# Nanobody design against a Thermoprotei transcriptional regulator

The target is a transcriptional regulator from Thermoprotei, possibly a single domain of it: MGLVSSLSDKVAEVLSSKTRVKILKLLCEHGSLNISAIVRLTKLNHKVVKKGLQYLIEQGVIYEISLGRVKTYRLNPANPVARVIYELFTS

The starting nanobody, numbered sequentially like the target, is: QVKLQQSGGGLVQPGGSLRLSCAASESIPNILLEGWYRQAPGNQRELVATIFRSGSTVYADSVKGRFTISRDNAKNTVYLQMNNLEPGDTAVYYCNLLALDDDDGLEKYWGQGTQVTVSS

All structures and binding outcomes here come from a predictive model, not from measurements.

## CDR1 and CDR2

Step 1 makes L33M in the binder's CDR1, where leucine only grazes target S8. The predicted effect is positive, and this design becomes the incumbent, the one to beat. M33 packs against target V11, probably because the longer, flexible side chain reaches a nonpolar surface that leucine misses.

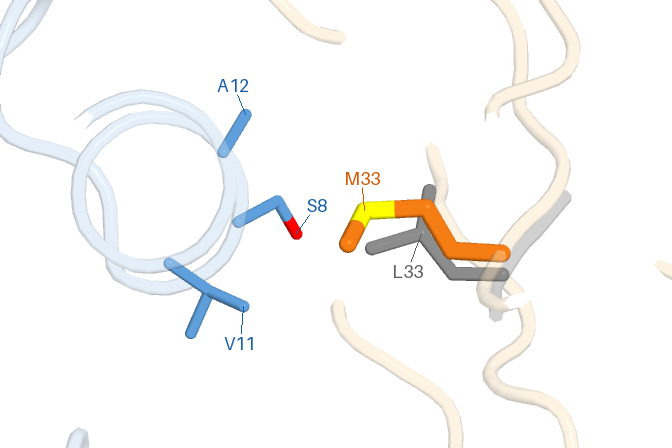
L33M beside target S8, V11 and A12, with the old side chain in gray, the new one in orange and target residues in blue. The close-ups each come from a single predicted structure, whose polar contacts are dashed; a bond that most other predictions lack is treated as absent in the text.

Step 2 tries S54T in CDR2, where serine lightly contacts target E87 and S91. The predicted effect is neutral, so the incumbent stays. Threonine packs on E87, and binder D103 gains packing on target K18, but neither contact yields a net benefit.

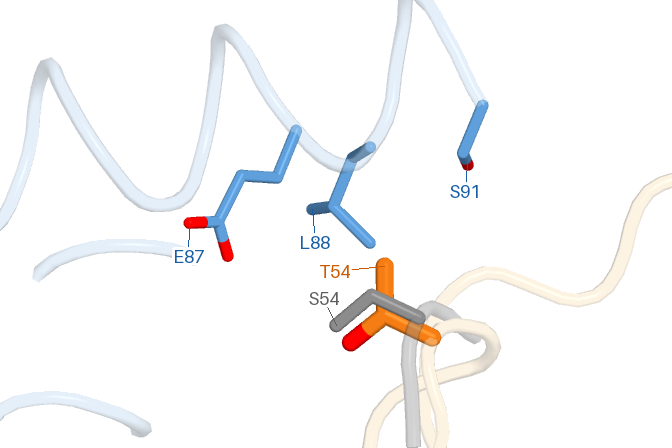
S54T with target E87, L88 and S91.

## CDR2 and CDR3

Step 3 combines S56I+V58A+D103Y. In CDR2, S56 brushes target E87 and V58 brushes L7 and S8, while D103 in CDR3 forms salt bridges with target K18 and K22. The predicted effect is strongly negative, and the model cannot place the variant reliably. Losing the charge that pairs with two lysines is a plausible cause, though the other substitutions may contribute.

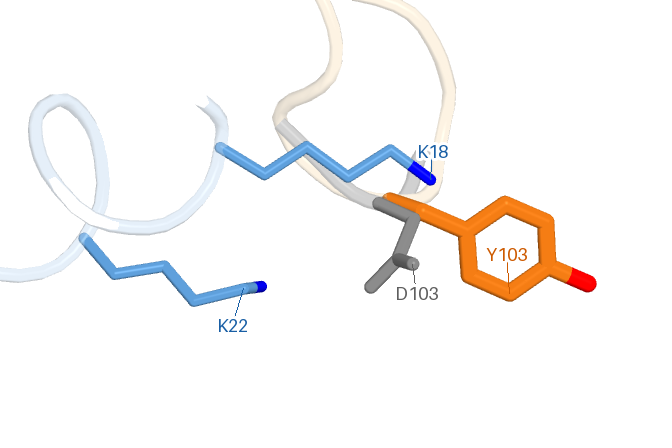
D103Y near target K18 and K22, with the two designs superimposed.

Step 4 revisits the threonine in S54T+L98I+L106M. S54 still grazes target E87 and S91, and in CDR3, L98 rests on target A12 and L106 on S16. The set has a positive predicted effect and is carried forward. T54 packs on E87, I98 keeps only slight contact with A12, and M106 spreads across A12, L15 and S16. Since S54T alone was neutral, the wider reach of M106 is an attractive explanation, but it is not isolated.

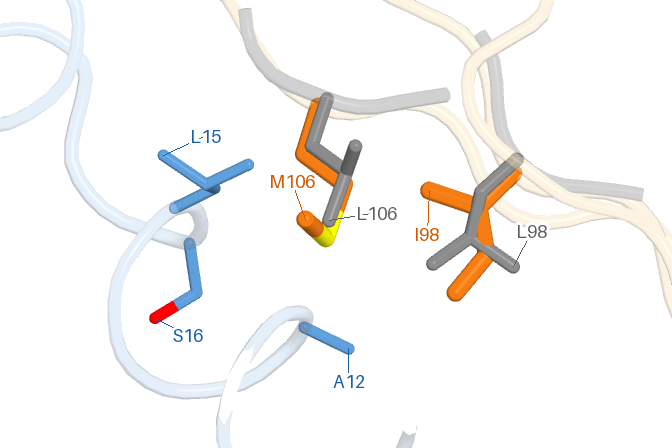
L106M and L98I with target A12, L15 and S16.

Step 5 is T50V+F52E+D103L. In CDR2, T50 packs on and hydrogen-bonds to target S8, and F52 covers S8, V84 and L88. D103 holds its two salt bridges and a backbone hydrogen bond to target K22. Here the predicted effect is sharply negative, with no dependable pose. Each substitution could be at fault: valine lacks the hydroxyl, glutamate brings charge to a nonpolar patch, and leucine cannot pair with lysines.

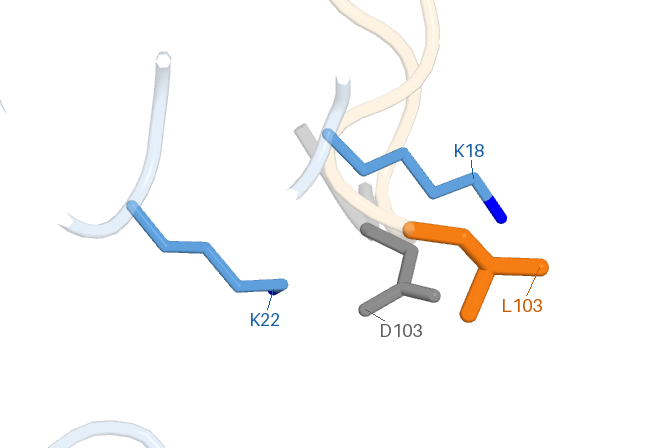
D103L near target K18 and K22, with the two designs superimposed.

## CDR3 at the target's lysines

Step 6 makes D104E alone. The aspartate packs on target V21, K22 and K25 and forms salt bridges with both lysines. The predicted effect is strongly negative, and the binding mode becomes uncertain. Glutamate keeps the charge but adds a methylene, which suggests that the carboxylate's exact position matters.

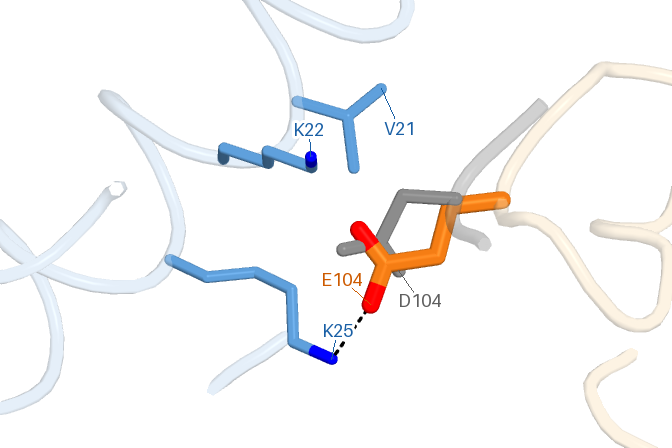
D104E with target V21, K22 and K25.

Step 7 puts D104Y at the same site, replacing those salt bridges' acidic partner with an aromatic ring. This too has a large negative predicted effect and gives no reliable complex. Tyrosine is both bulkier and uncharged. Taken with glutamate, it implies that the site needs a short acidic side chain.

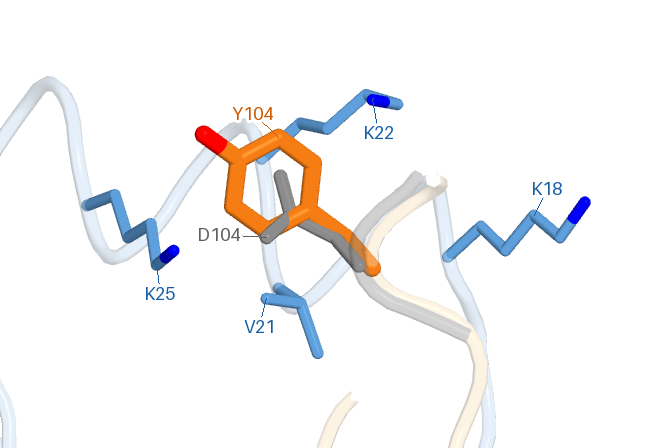
D104Y near target K18, V21, K22 and K25, with the two designs superimposed.

## CDR1 and CDR2 around target S8 and L88

Step 8 introduces L32M+T50I+R53N. Binder L32 lightly touches target L15, L88 and F89, and T50 hydrogen-bonds to S8. R53 packs on target L88 and hydrogen-bonds to its backbone. The predicted effect is heavily negative, and the nanobody docks differently. M32 now lies on target V4, L7, S8 and V84, I50 lies on L88, and N53 hydrogen-bonds to S8. Losing the two original hydrogen bonds may have released the earlier orientation.

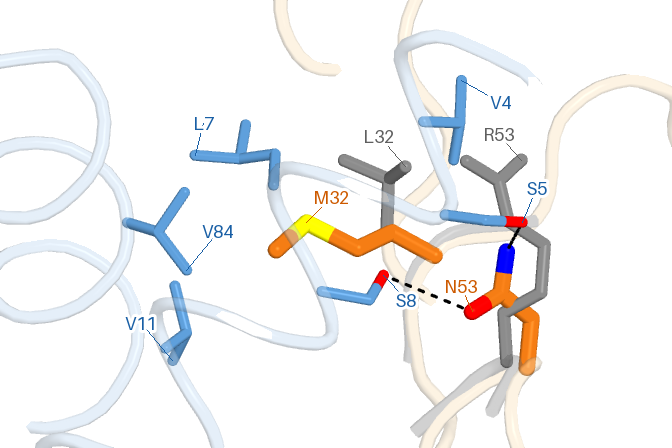
L32M and R53N with target V4, S5, L7, S8, V11 and V84, the two designs superimposed.

Step 9 changes four CDR2 residues with F52L+R53K+V58I+Y59M. F52 packs on target S8, V84 and L88, R53 holds L88, V58 skims L7, and Y59 has no lasting contact. The predicted effect is positive, making this the incumbent. L52 keeps V84 and L88, and K53 preserves both the packing on L88 and the bond to its backbone. I58 packs on target V4 and L7, while M59 just reaches V4. Elsewhere, binder L32 gains packing on L88, M33 adds A12, and T54 hydrogen-bonds to E87. The group appears to seat the binder more closely, though no single member can be credited.

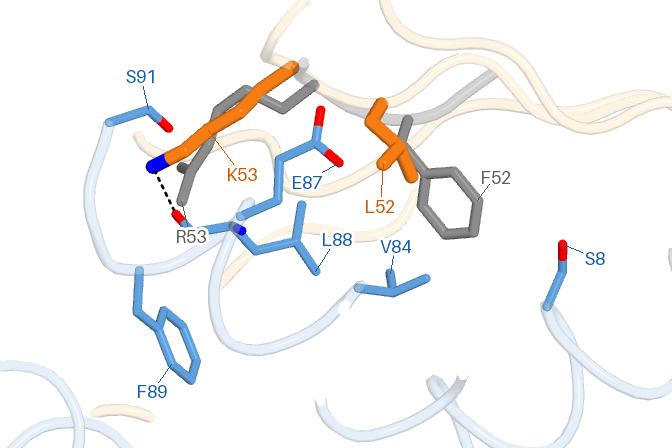
F52L and R53K with target S8, V84, E87, L88, F89 and S91.

## Nonpolar contacts across the three loops

Step 10 tests M33S+M59L+I98F+D103W. M33 packs on target V11 and A12, M59 and I98 skim V4 and A12 respectively, and D103 pairs with K18 and K22. A large negative effect is predicted, along with a different pose. S33 and F98 move to target A78, L59 packs on V4 and makes backbone hydrogen bonds with S5 and L7, and W103 has no stable partner. Removing a nonpolar anchor and a charged one together probably explains the shift.

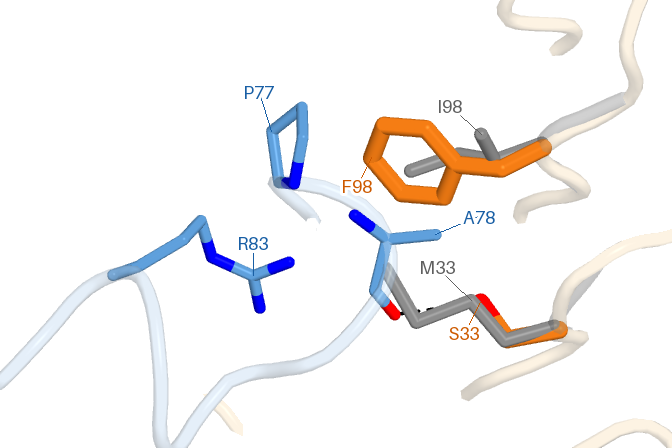
M33S and I98F with target P77, A78 and R83, the two designs superimposed.

Step 11 applies M33L+A99G+L100I+M106Y. M33 sits on target V11 and A12, A99 has no regular contact, L100 packs on V21 and F89, and M106 spans A12, L15 and S16. The predicted effect is strongly negative, leaving no convincing pose. The set reverses step 1, alters side-chain shape at two further packing sites and may loosen CDR3 with glycine, so the cause cannot be assigned.

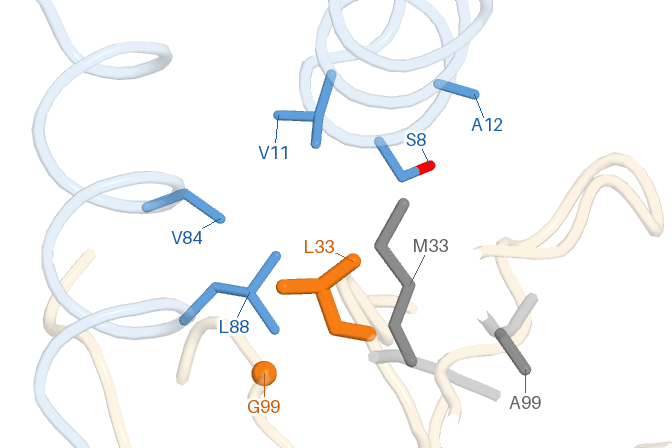
M33L and A99G with target S8, V11, A12, V84 and L88.

Step 12 is M33T+L52V+L100G+G105A. The first three residues cover target V11 and A12, V84 and L88, and V21 and F89, respectively, while G105 grazes K18. The predicted effect is again steeply negative, and placement is unreliable. Three side chains shrink at once, which likely strips away much of the nonpolar packing.

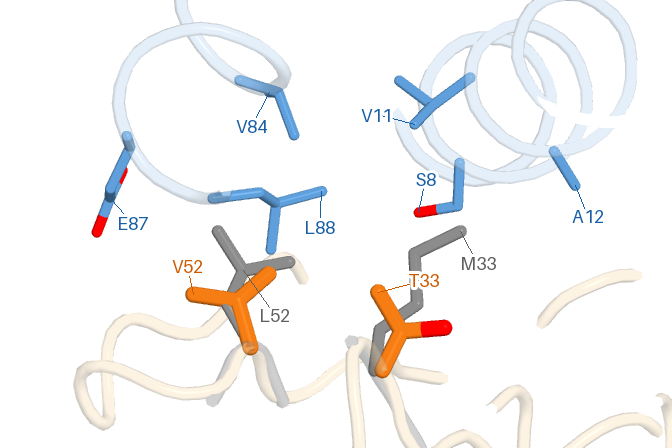
M33T and L52V with target S8, V11, A12, V84, E87 and L88, the two designs superimposed.

Step 13 brings in M33R+T54R+L100V+D104Q. M33 and L100 occupy their nonpolar sites, T54 hydrogen-bonds to target E87, and D104 bridges to K22 and K25. Together they have a strongly negative predicted effect, with no trustworthy complex. Arginine might complement E87, but it looks ill suited to V11 and A12, and glutamine is longer than aspartate and uncharged.

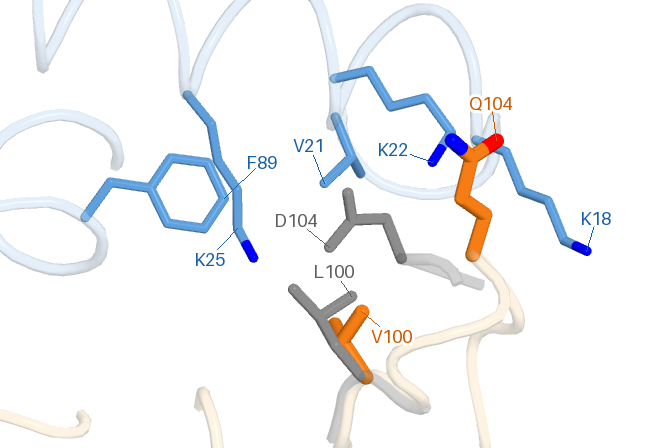
D104Q and L100V with target K18, V21, K22, K25 and F89, the two designs superimposed.

## Aromatic side chains in the loops

Step 14 makes K53Y alone, replacing the lysine that packs on target L88 and hydrogen-bonds to its backbone. The predicted effect is large and negative. The binder reorients, with Y53 lying on target M1, V4, S8 and A12 and hydrogen-bonding to D9. Both arginine and lysine support the L88 contact, so the original pose seems to depend on a long, flexible, positively charged donor here.

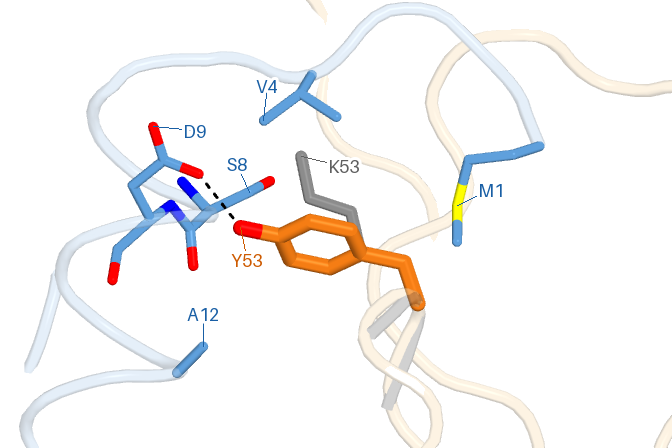
K53Y with target M1, V4, S8, D9 and A12, the two designs superimposed.

Step 15 tries M59F+L100W+M106S. M59 barely reaches target V4, L100 rests on V21 and F89, and M106 covers A12, L15 and S16. The predicted effect proves strongly negative, and no pose is well supported. Tryptophan may not fit the space that leucine fills, and serine is probably too short to replace methionine.

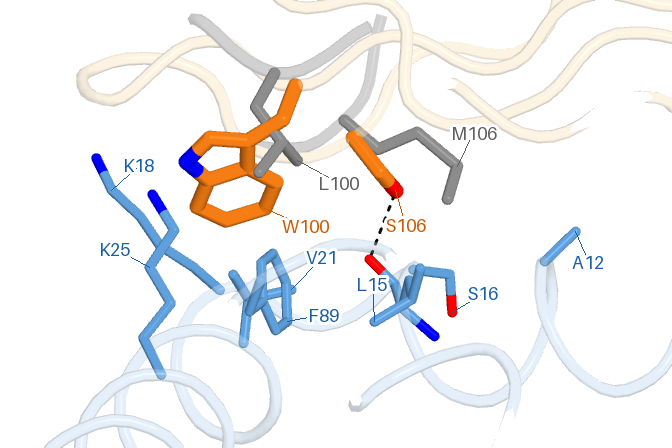
L100W and M106S with target A12, L15, S16, K18, V21, K25 and F89.

Step 16 combines L32F+S56Y+D104H. L32 packs on target L88, S56 hydrogen-bonds to E87, and D104 pairs with K22 and K25. The predicted effect is severely negative, with the binder's position left uncertain. Given the single substitutions at 104, losing aspartate could suffice, so this says little about the other two rings.

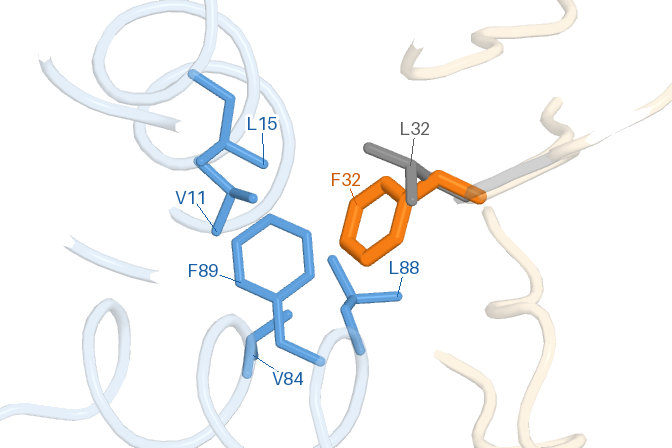
L32F with target V11, L15, V84, L88 and F89, the two designs superimposed.

## The whole interface

The best design is the incumbent from step 9, carrying L33M+F52L+R53K+S54T+V58I+Y59M+L98I+L106M. Its interface is modelled with confidence, and the predicted effect relative to the start is strongly positive.

Its sequence is: QVKLQQSGGGLVQPGGSLRLSCAASESIPNILMEGWYRQAPGNQRELVATILKTGSTIMADSVKGRFTISRDNAKNTVYLQMNNLEPGDTAVYYCNLIALDDDDGMEKYWGQGTQVTVSS

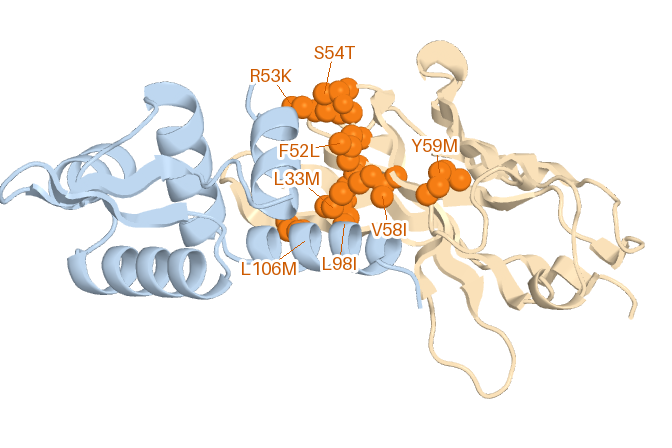
The final complex, with the target in pale blue, the binder in pale orange and side chains that differ from the start as orange spheres.

The predictions favor aliphatic side chains and methionine over the target's nonpolar helical surfaces. Binder M33 covers V11 and A12, M106 covers A12, L15 and S16, and L100 meets V21 and F89. Binder L32 and L52 share L88, with L52 also on V84, and I58 reaches V4 and L7. Of these, only M33 shows its benefit in isolation.

They also favor keeping the polar anchors. Binder D104 pairs with target K22 and K25, D103 with K18 and K22, and a lysine or arginine at 53 bonds to the L88 backbone. Hydroxyls complete the interface: binder T54 and S56 bond to E87, T50 to S8, and framework Y37 to D9. Framework L47 also packs on target S5 and S8.

The clearest things to avoid are replacing D104, even with glutamate, and putting tyrosine at 53. Replacing D103 or L100, or shrinking the nonpolar contacts, also looks unfavorable in the predictions, though that evidence comes only from combined substitutions.